Interviewer: What chemical problem does this site pose?

Designer: The target, a DUF2442 domain-containing protein from Bacteroidales, presents lysines interspersed with alanine, leucine and proline. Our antibody Fv has to accommodate flexible positive charges while covering the nonpolar surface between them. Every structure and outcome here is a model's prediction, not a laboratory measurement.

Interviewer: The target sequence is: MALFLYITKTDYLGGLSVKLTFNDGVERTLDFSSFFKKNSHPQYNKYAAPALFKKFKIEGSNIVLGKNWDLMFPVEQLHTGVLL

The starting antibody is: VH: DVQLQESGPSLVKPSQTLSLTCSVTGDDDTENIWSWIRKFPGNRLEYMGFVDDDDETEYNPSLKSRISITRDTSKNQYYLDLNSVTTEDTATYYCANLQRYYWGQGTLVTVSA VL: DIVLTQSPATLSVTPGNSVSLSCRASQSVNSQVHWYQQKSHESPRLLIKYADEPESGIPSRFSGSGSGTDFTLSINSVETEDFGMYFCQQGKSDLYTFGGGTKLEIK

Modelled complex:
């Protein structure tokens, strides 16, 4: 019985793309460019630079950008494969 | 508001090192990438490289043996050093933060004997 | 590295006419192409981000399109203030690259 969804493997693919494997065996290849195109707020847009984006952290199986957690993608959202 | 301003010599002799300073004022953010870009007399732009707020660098491969980009956070400055210049390095040099769309005004550097 | 090829190199136009500028990438950059205008003695000005999203304050006569490798900047009814250089820039790699530019000049 898996009580919590979590990431078992993370592969940075370059640019704004990440491949995630979850504890249920699901694999997602996520391209964050569509998120940044739709969400042009200055606080978020700087992370569309690959040199900043590639510094993402996994915290509680969420993807976190910025030392102050300026941008966070919850594990449940990542698991759907859709970034809104 | 963030402002970037280039400073340094306008004339450099061949084989010397071109050294420029970018002074940053008004910065109120972290997670920055500090870039140098140059424009040649034919209007071609070249991205030269960057240093980030973690002092990590990436350089254009065509310049990698000659270029160094460094920072002094106590002075809010970052620097370009380009070694062994030739007349082909004559260009207008810009410092920039392209993630936030800030550009300096540019400084023309002529390499001539 | 990712090479961006802009065409034409020079485009002569009478004010009031419309133009299209091309930018082609040597490999896919998804939608991570940005367009800049640079007038004489000025720093580059961002016009279009992410292929088709105008920057705030940019006149509606500027528009962008494309994805992958083929991108277009369109200027409807060119005004005299629009003459200058236009550059595309890819933002997909850590080290950005610029296209060779298109000079827009009065016919």
């Amino acid at each position: 019985m898996a009580l919590f969804l979590y990431i078992t493997k993370t592969d940075y693919l370059g640019g704004l793309s990440v491949k995630l494997t979850f504890n249920d065996g699901v694999e997602r290849t996520l391209d964050f460019s569509s998120f940044f195109k739709k969400n042009s707020h200055p606080q978020y847009n700087k992370y569309a630079a690959p040199a900043l984006f590639k510094k993402f952290k996994i915290e509680g199986s969420n993807i976190v950008l910025g030392k102050n957690w300026d941008l966070m993608f919850p594990v449940e959202q990542l698991h759907t494969g859709v970034l809104l | 508001d963030v402002q970037l301003q280039e400073s340094g010599p306008s004339l450099v002799k061949p084989s010397q090192t071109l050294s420029l300073t970018c002074s940053v004022t008004g910065d109120d953010d972290t997670e920055n990438i500090w870039s140098w870009i140059r424009k040649f007399p034919g209007n071609r732009l070249e991205y030269m490289g960057f240093v980030d707020d973690d002092d990590e660098t990436e350089y254009n491969p065509s310049l990698k043996s000659r270029i160094s980009i460094t920072r002094d956070t106590s002075k809010n400055q970052y620097y370009l050093d380009l070694n062994s210049v030739t007349t082909e390095d004559t260009a207008t040099y810009y410092c920039a933060n392209l993630q936030r769309y800030y550009w300096g005004q540019g400084t023309l550097v002529t390499v001539s004997a | 590295d990712i090479v961006l090829t802009q065409s034409p190199a020079t485009l002569s136009v009478t004010p009031g006419n419309s133009v299209s500028l091309s930018c082609r990438a040597s490999q896919s950059v998804n939608s991570q192409v940005h367009w800049y205008q640079q007038k004489s003695h000025e720093s580059p000005r961002l016009l279009i981000k992410y292929a088709d999203e105008p920057e705030s304050g940019i006149p509606s006569r500027f528009s962008g399109s494309g994805s992958g490798t083929d991108f277009t900047l369109s200027i409807n009814s060119v005004e005299t203030e629009d003459f200058g250089m236009y550059f595309c820039q890819q933002g997909k790699s850590d080290l950005y690259t610029f296209g060779g530019g298109t000079k827009l000049e009065i016919k």

How do they meet?

Designer: I number each chain sequentially, using H: for heavy, L: for light and no prefix for the target. Acidic residues pair with K37, K46, K54, K55 and K67. H:I33 and H:F50 rest against A51, and L:Y50 against F36, K37 and A48.

Interviewer: The first step is H:D29Y + H:Q99K + L:D94N. What happens?

Designer: It is far less likely to bind, by the model, and no reliable pose emerges. The swaps remove the acids paired with K46 and K54 and put a lysine where H:Q99 touched K46. Charge mismatch is plausible, but I cannot blame any one swap.

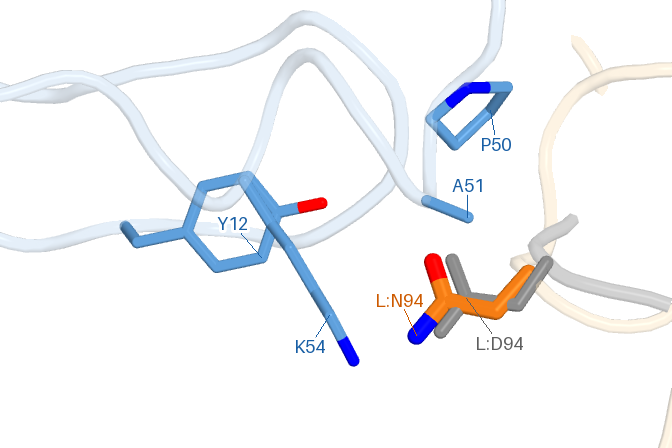
L:D94N near target P50, A51 and K54, with the old side chain gray, the new orange and target residues blue. Throughout, dashed lines are the polar contacts of just the one model drawn; a bond that most other predictions lack is treated as absent in the text.

Interviewer: Back on the starting design, what about H:Q99E alone?

Designer: That is predicted to strengthen binding, and it becomes the running best. This CDR-H3 position still lies against K46 and A49, while H:E31 gains a hydrogen bond to Y47. Glutamate keeps glutamine's shape and adds negative charge, which probably suits the nearby lysine even without a salt bridge.

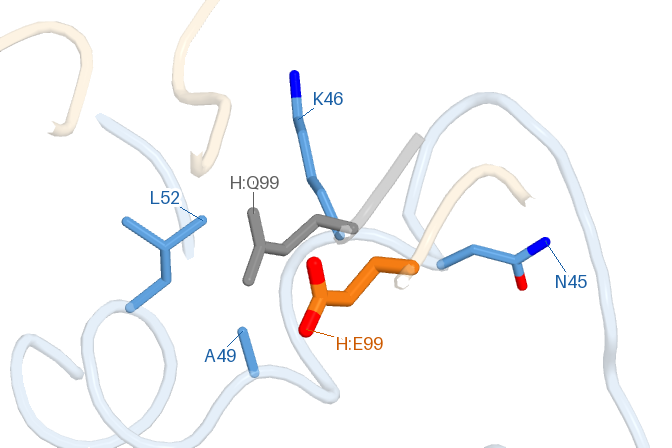
H:Q99E beside target N45, K46, A49 and L52.

Interviewer: And L:K49Y + L:Y50D?

Designer: Predicted binding is about unchanged, so neither stays. The L:Y50 ring covered S33, F36 and K37, whereas aspartate makes a backbone hydrogen bond with K37. The new framework tyrosine only grazes S40 and N45. L:E53 gains a salt bridge to K37, which may offset the lost packing.

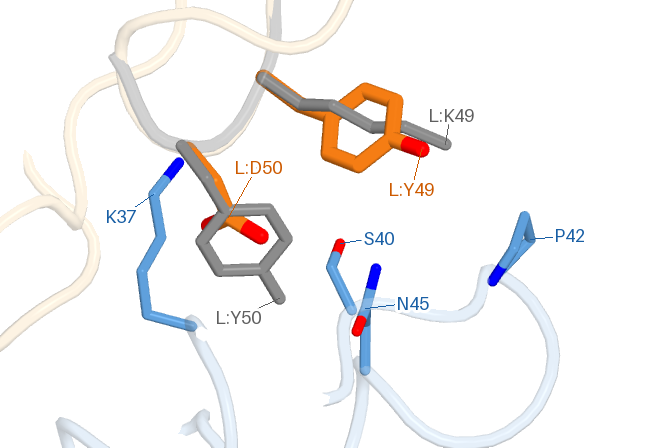
L:K49Y + L:Y50D near target K37, S40 and N45, with the old binder overlaid on the new pose.

Interviewer: How does H:I33V + L:N30R fare?

Designer: The pair is predicted to bind better, and both join the running best. The smaller valine keeps contact with L52 and adds A49. Arginine reaches past S17 and D31 toward L13 and G14, though only lightly. Either swap could be responsible.

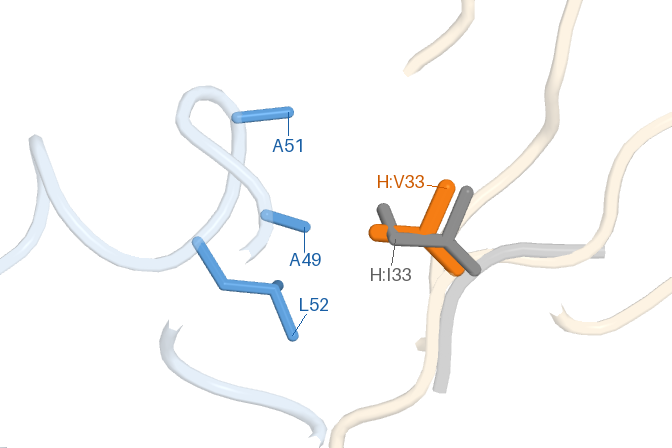
H:I33V beside target A49, A51 and L52.

Interviewer: What does H:E31D do?

Designer: It is computed to be unfavorable, and we drop it. Aspartate keeps the hydrogen bonds to Y47 and the K67 backbone and even adds a salt bridge to K67. However, it remains near D70, and H:D29 now approaches that acid too. Repulsion might outweigh the gain in this pose.

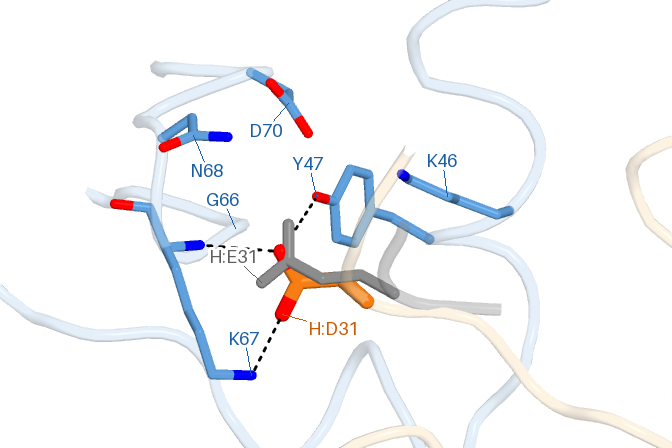
H:E31D among target Y47, G66, K67 and D70.

Interviewer: Next is L:R30G + L:E53D.

Designer: That is predicted to weaken binding, so the running best stands. Glycine gives up arginine's light contacts around L13 and G14, and the shorter acid loses the K38 salt bridge. L:Q32 also loses its hydrogen bond to the L16 backbone. Reach may matter at either position.

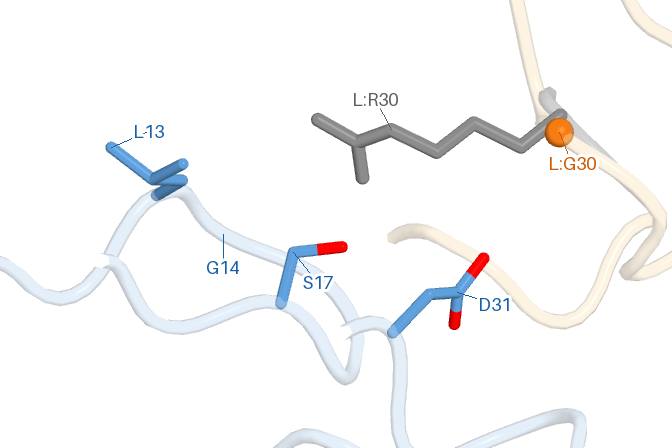
L:R30G near target L13, G14, S17 and D31.

Interviewer: What about L:Y50A + L:D52Q + L:K92W?

Designer: This version is predicted to bind far worse and is set aside. Tryptophan settles against L13, G14 and G15, where lysine made little contact. But CDR-L2 loses both the tyrosine packing and the L:D52 salt bridge at K37, and the pose shifts. The new patch apparently cannot replace that hold.

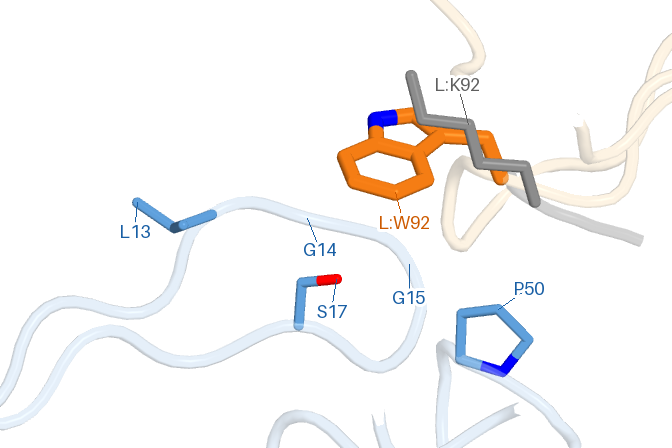
L:K92W beside target L13, G14 and G15.

Interviewer: And H:D52Y + L:E53D + L:S93T?

Designer: By the model, it is less likely to bind, so nothing carries forward. Tyrosine trades the K55 salt bridge for packing on A51 and K55 and a hydrogen bond to the A51 backbone. L:D53 loses hold of K37 and K38, while threonine, like serine, just brushes P50. Both losing steps with L:E53D lack the K38 bridge, but neither isolates it.

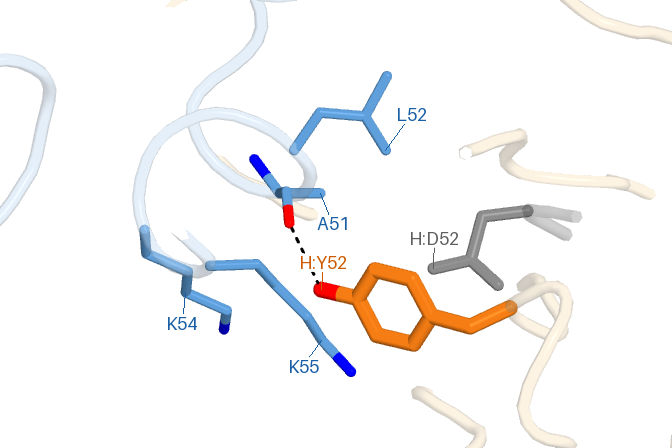
H:D52Y beside target A51, L52 and K55.

Interviewer: What comes of H:E31D + H:D52L + L:E55V?

Designer: The combination is computed to be favorable and becomes the running best. Leucine gives up the K55 salt bridge to lie against target L52, a sensible nonpolar match. H:D31 now only skims K46, no longer crowding D70, and position L:55 has no lasting contact before or after. Since H:E31D lost alone, its effect may depend on its partners, or they may outweigh it.

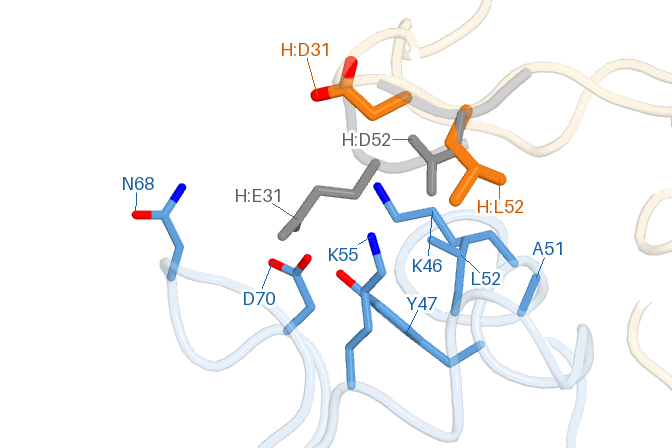
H:E31D + H:D52L near target K46, L52, K55 and D70.

Interviewer: Then H:D31E + L:E53A + L:K92F?

Designer: The model sees no real change in binding, and we keep the running best. Glutamate hydrogen-bonds with K46 and Y47, and phenylalanine lies on G14 and G15. Alanine still touches K37 but loses the K38 salt bridge. Gains and losses may cancel, so that bridge seems dispensable in this combination.

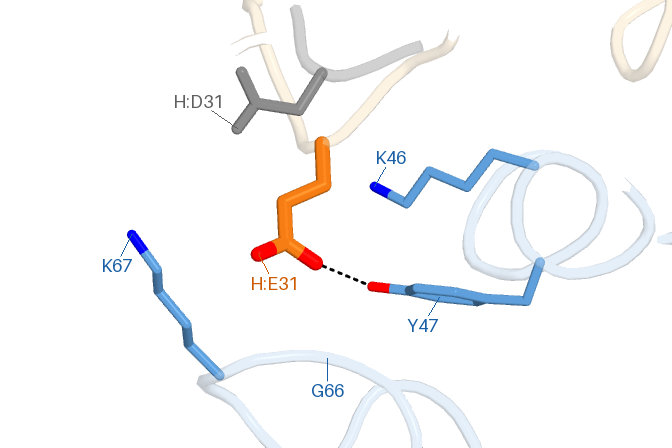
H:D31E beside target K46 and Y47.

Interviewer: How about H:N32Q + H:L52Y + L:Y50N?

Designer: Those swaps are predicted to weaken binding greatly and are dropped. Glutamine stays marginal near K46, and the heavy-chain tyrosine contacts A51 and K55 instead of L52. Asparagine hardly reaches K37, abandoning S33 and F36. Losing either nonpolar contact could contribute.

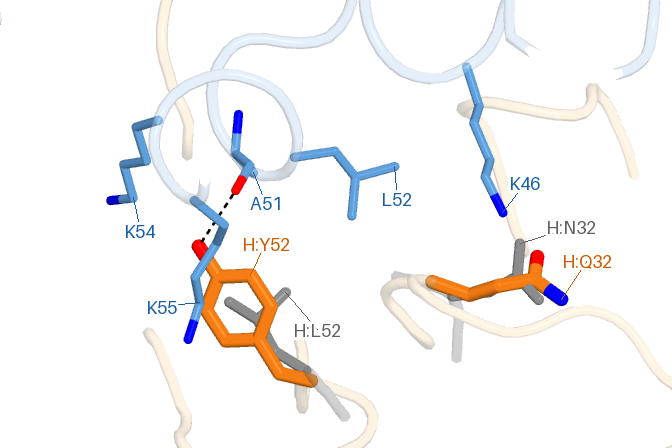
H:L52Y + H:N32Q near target K46, A51, L52 and K55, with the old binder overlaid on the new pose.

Interviewer: What does L:D94R do alone?

Designer: It is predicted to bind worse, so aspartate stays. Arginine lies along P50, A51 and K54, but replaces the K54 salt bridge with a like charge. The hydrogen bonds that L:R30 makes to the L13 and G14 backbone in the running best also vanish. I infer that charge matters more here than added surface.

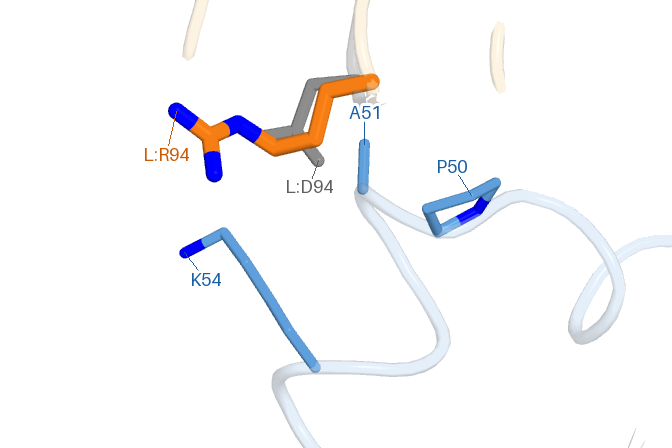
L:D94R beside target P50, A51 and K54.

Interviewer: And L:Y50S + L:S93D?

Designer: The design becomes much less likely to bind, by the model, and we keep neither. Serine makes a backbone hydrogen bond with K37 but cannot cover S33 and F36. Position L:93 still only brushes P50, and H:L52 slips off target L52. The missing ring is the likelier cause.

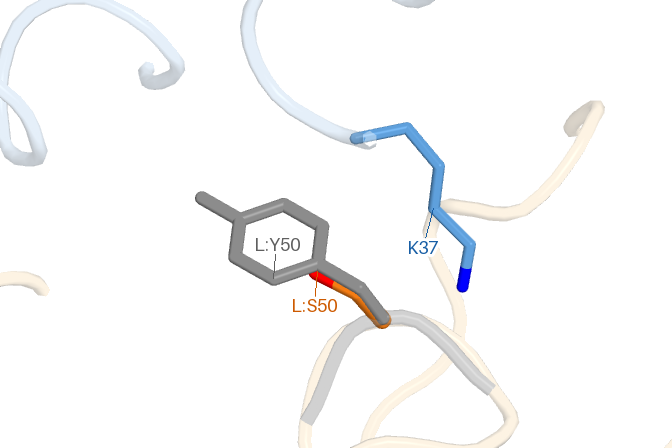
L:Y50S beside target K37, with the old binder overlaid on the new pose.

Interviewer: What about L:Y50D by itself?

Designer: It is computed to be strongly unfavorable, so tyrosine remains. A backbone hydrogen bond with K37 replaces the ring's packing, and H:L52, H:E99 and L:R30 all lose contacts. The ring probably helps seat this whole pose. The same swap was tolerated alongside L:K49Y in an earlier design, so its cost depends on context.

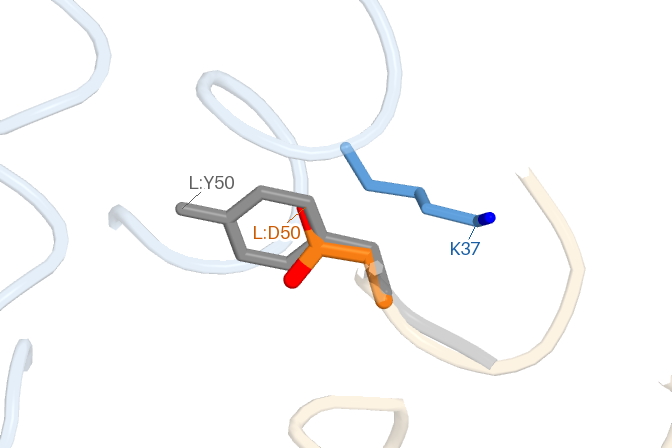
L:Y50D beside target K37, with the old binder overlaid on the new pose.

Interviewer: How does L:D94W + L:Y96I turn out?

Designer: Far worse binding is predicted, and the running best holds. Tryptophan loses A51 and the K54 salt bridge, merely grazing P50, while isoleucine loses the tyrosine's contact with P50. Hydrophobic character alone seems insufficient when the side chains miss their partners.

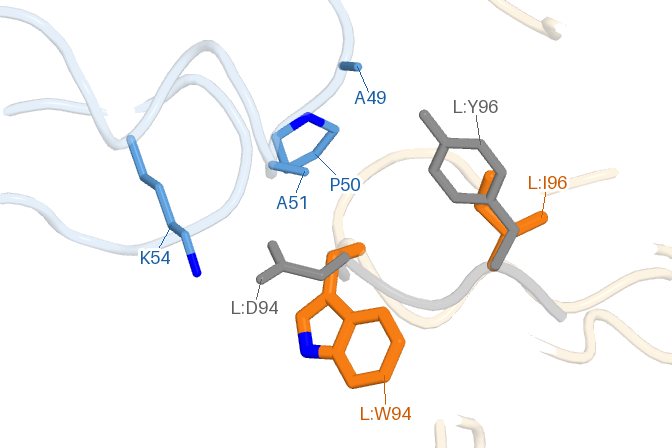
L:D94W + L:Y96I near target P50, A51 and K54.

Interviewer: And L:R30L + L:Y50D?

Designer: This pair is predicted to weaken binding sharply and is discarded. Leucine cannot supply arginine's hydrogen bonds to L13, G14 and S17, and aspartate again loses the ring's packing. L:Y50D was already very costly alone, so leucine's share is unclear.

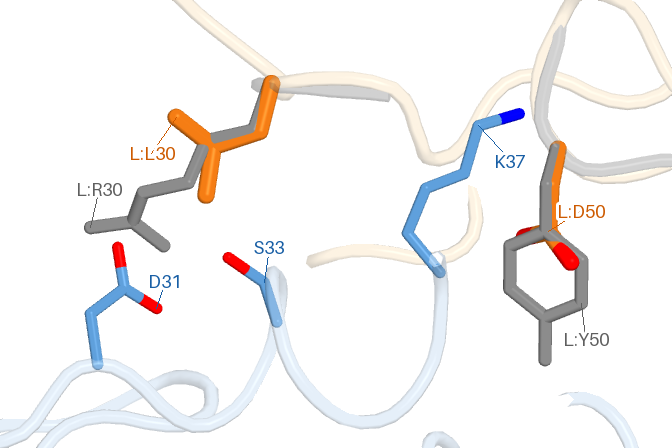
L:R30L + L:Y50D near target D31, S33 and K37, with the old binder overlaid on the new pose.

Interviewer: Which design is best overall?

Designer: The one carrying H:E31D + H:I33V + H:D52L + H:Q99E + L:N30R + L:E55V. It is predicted to bind far better than the start, with a confidently modelled interface.

Its sequence is: VH: DVQLQESGPSLVKPSQTLSLTCSVTGDDDTDNVWSWIRKFPGNRLEYMGFVLDDDETEYNPSLKSRISITRDTSKNQYYLDLNSVTTEDTATYYCANLERYYWGQGTLVTVSA VL: DIVLTQSPATLSVTPGNSVSLSCRASQSVRSQVHWYQQKSHESPRLLIKYADEPVSGIPSRFSGSGSGTDFTLSINSVETEDFGMYFCQQGKSDLYTFGGGTKLEIK

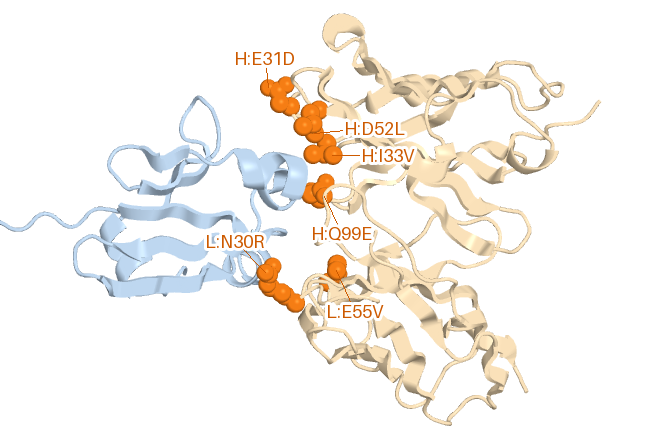
The final complex, with the target pale blue, the binder pale orange and side chains that differ from the start as orange spheres.

Interviewer: So what does this target want from a binder?

Designer: The predictions favor acids facing its lysines, best supported by single swaps at H:E99 near K46 and L:D94 at K54. In the final model, H:D54 and H:E56 also pair with K55, L:D52 with K37, and L:E53 with K38.

Between those charges, they favor fitted packing: the L:Y50 ring across S33, F36 and K37, L:Y96 on P50, H:F50 on A51, and aliphatic H:V33 and H:L52 on target L52. A long hydrogen-bond donor at L:30 suits the L13 and G14 backbone, though that swap was never isolated.

They argue against positive charge facing K54, against small polar replacements for L:Y50 in this design, and more tentatively against crowding acids near D70. An extra salt bridge or a larger side chain is no guarantee of better predicted binding, particularly when contacts elsewhere are lost.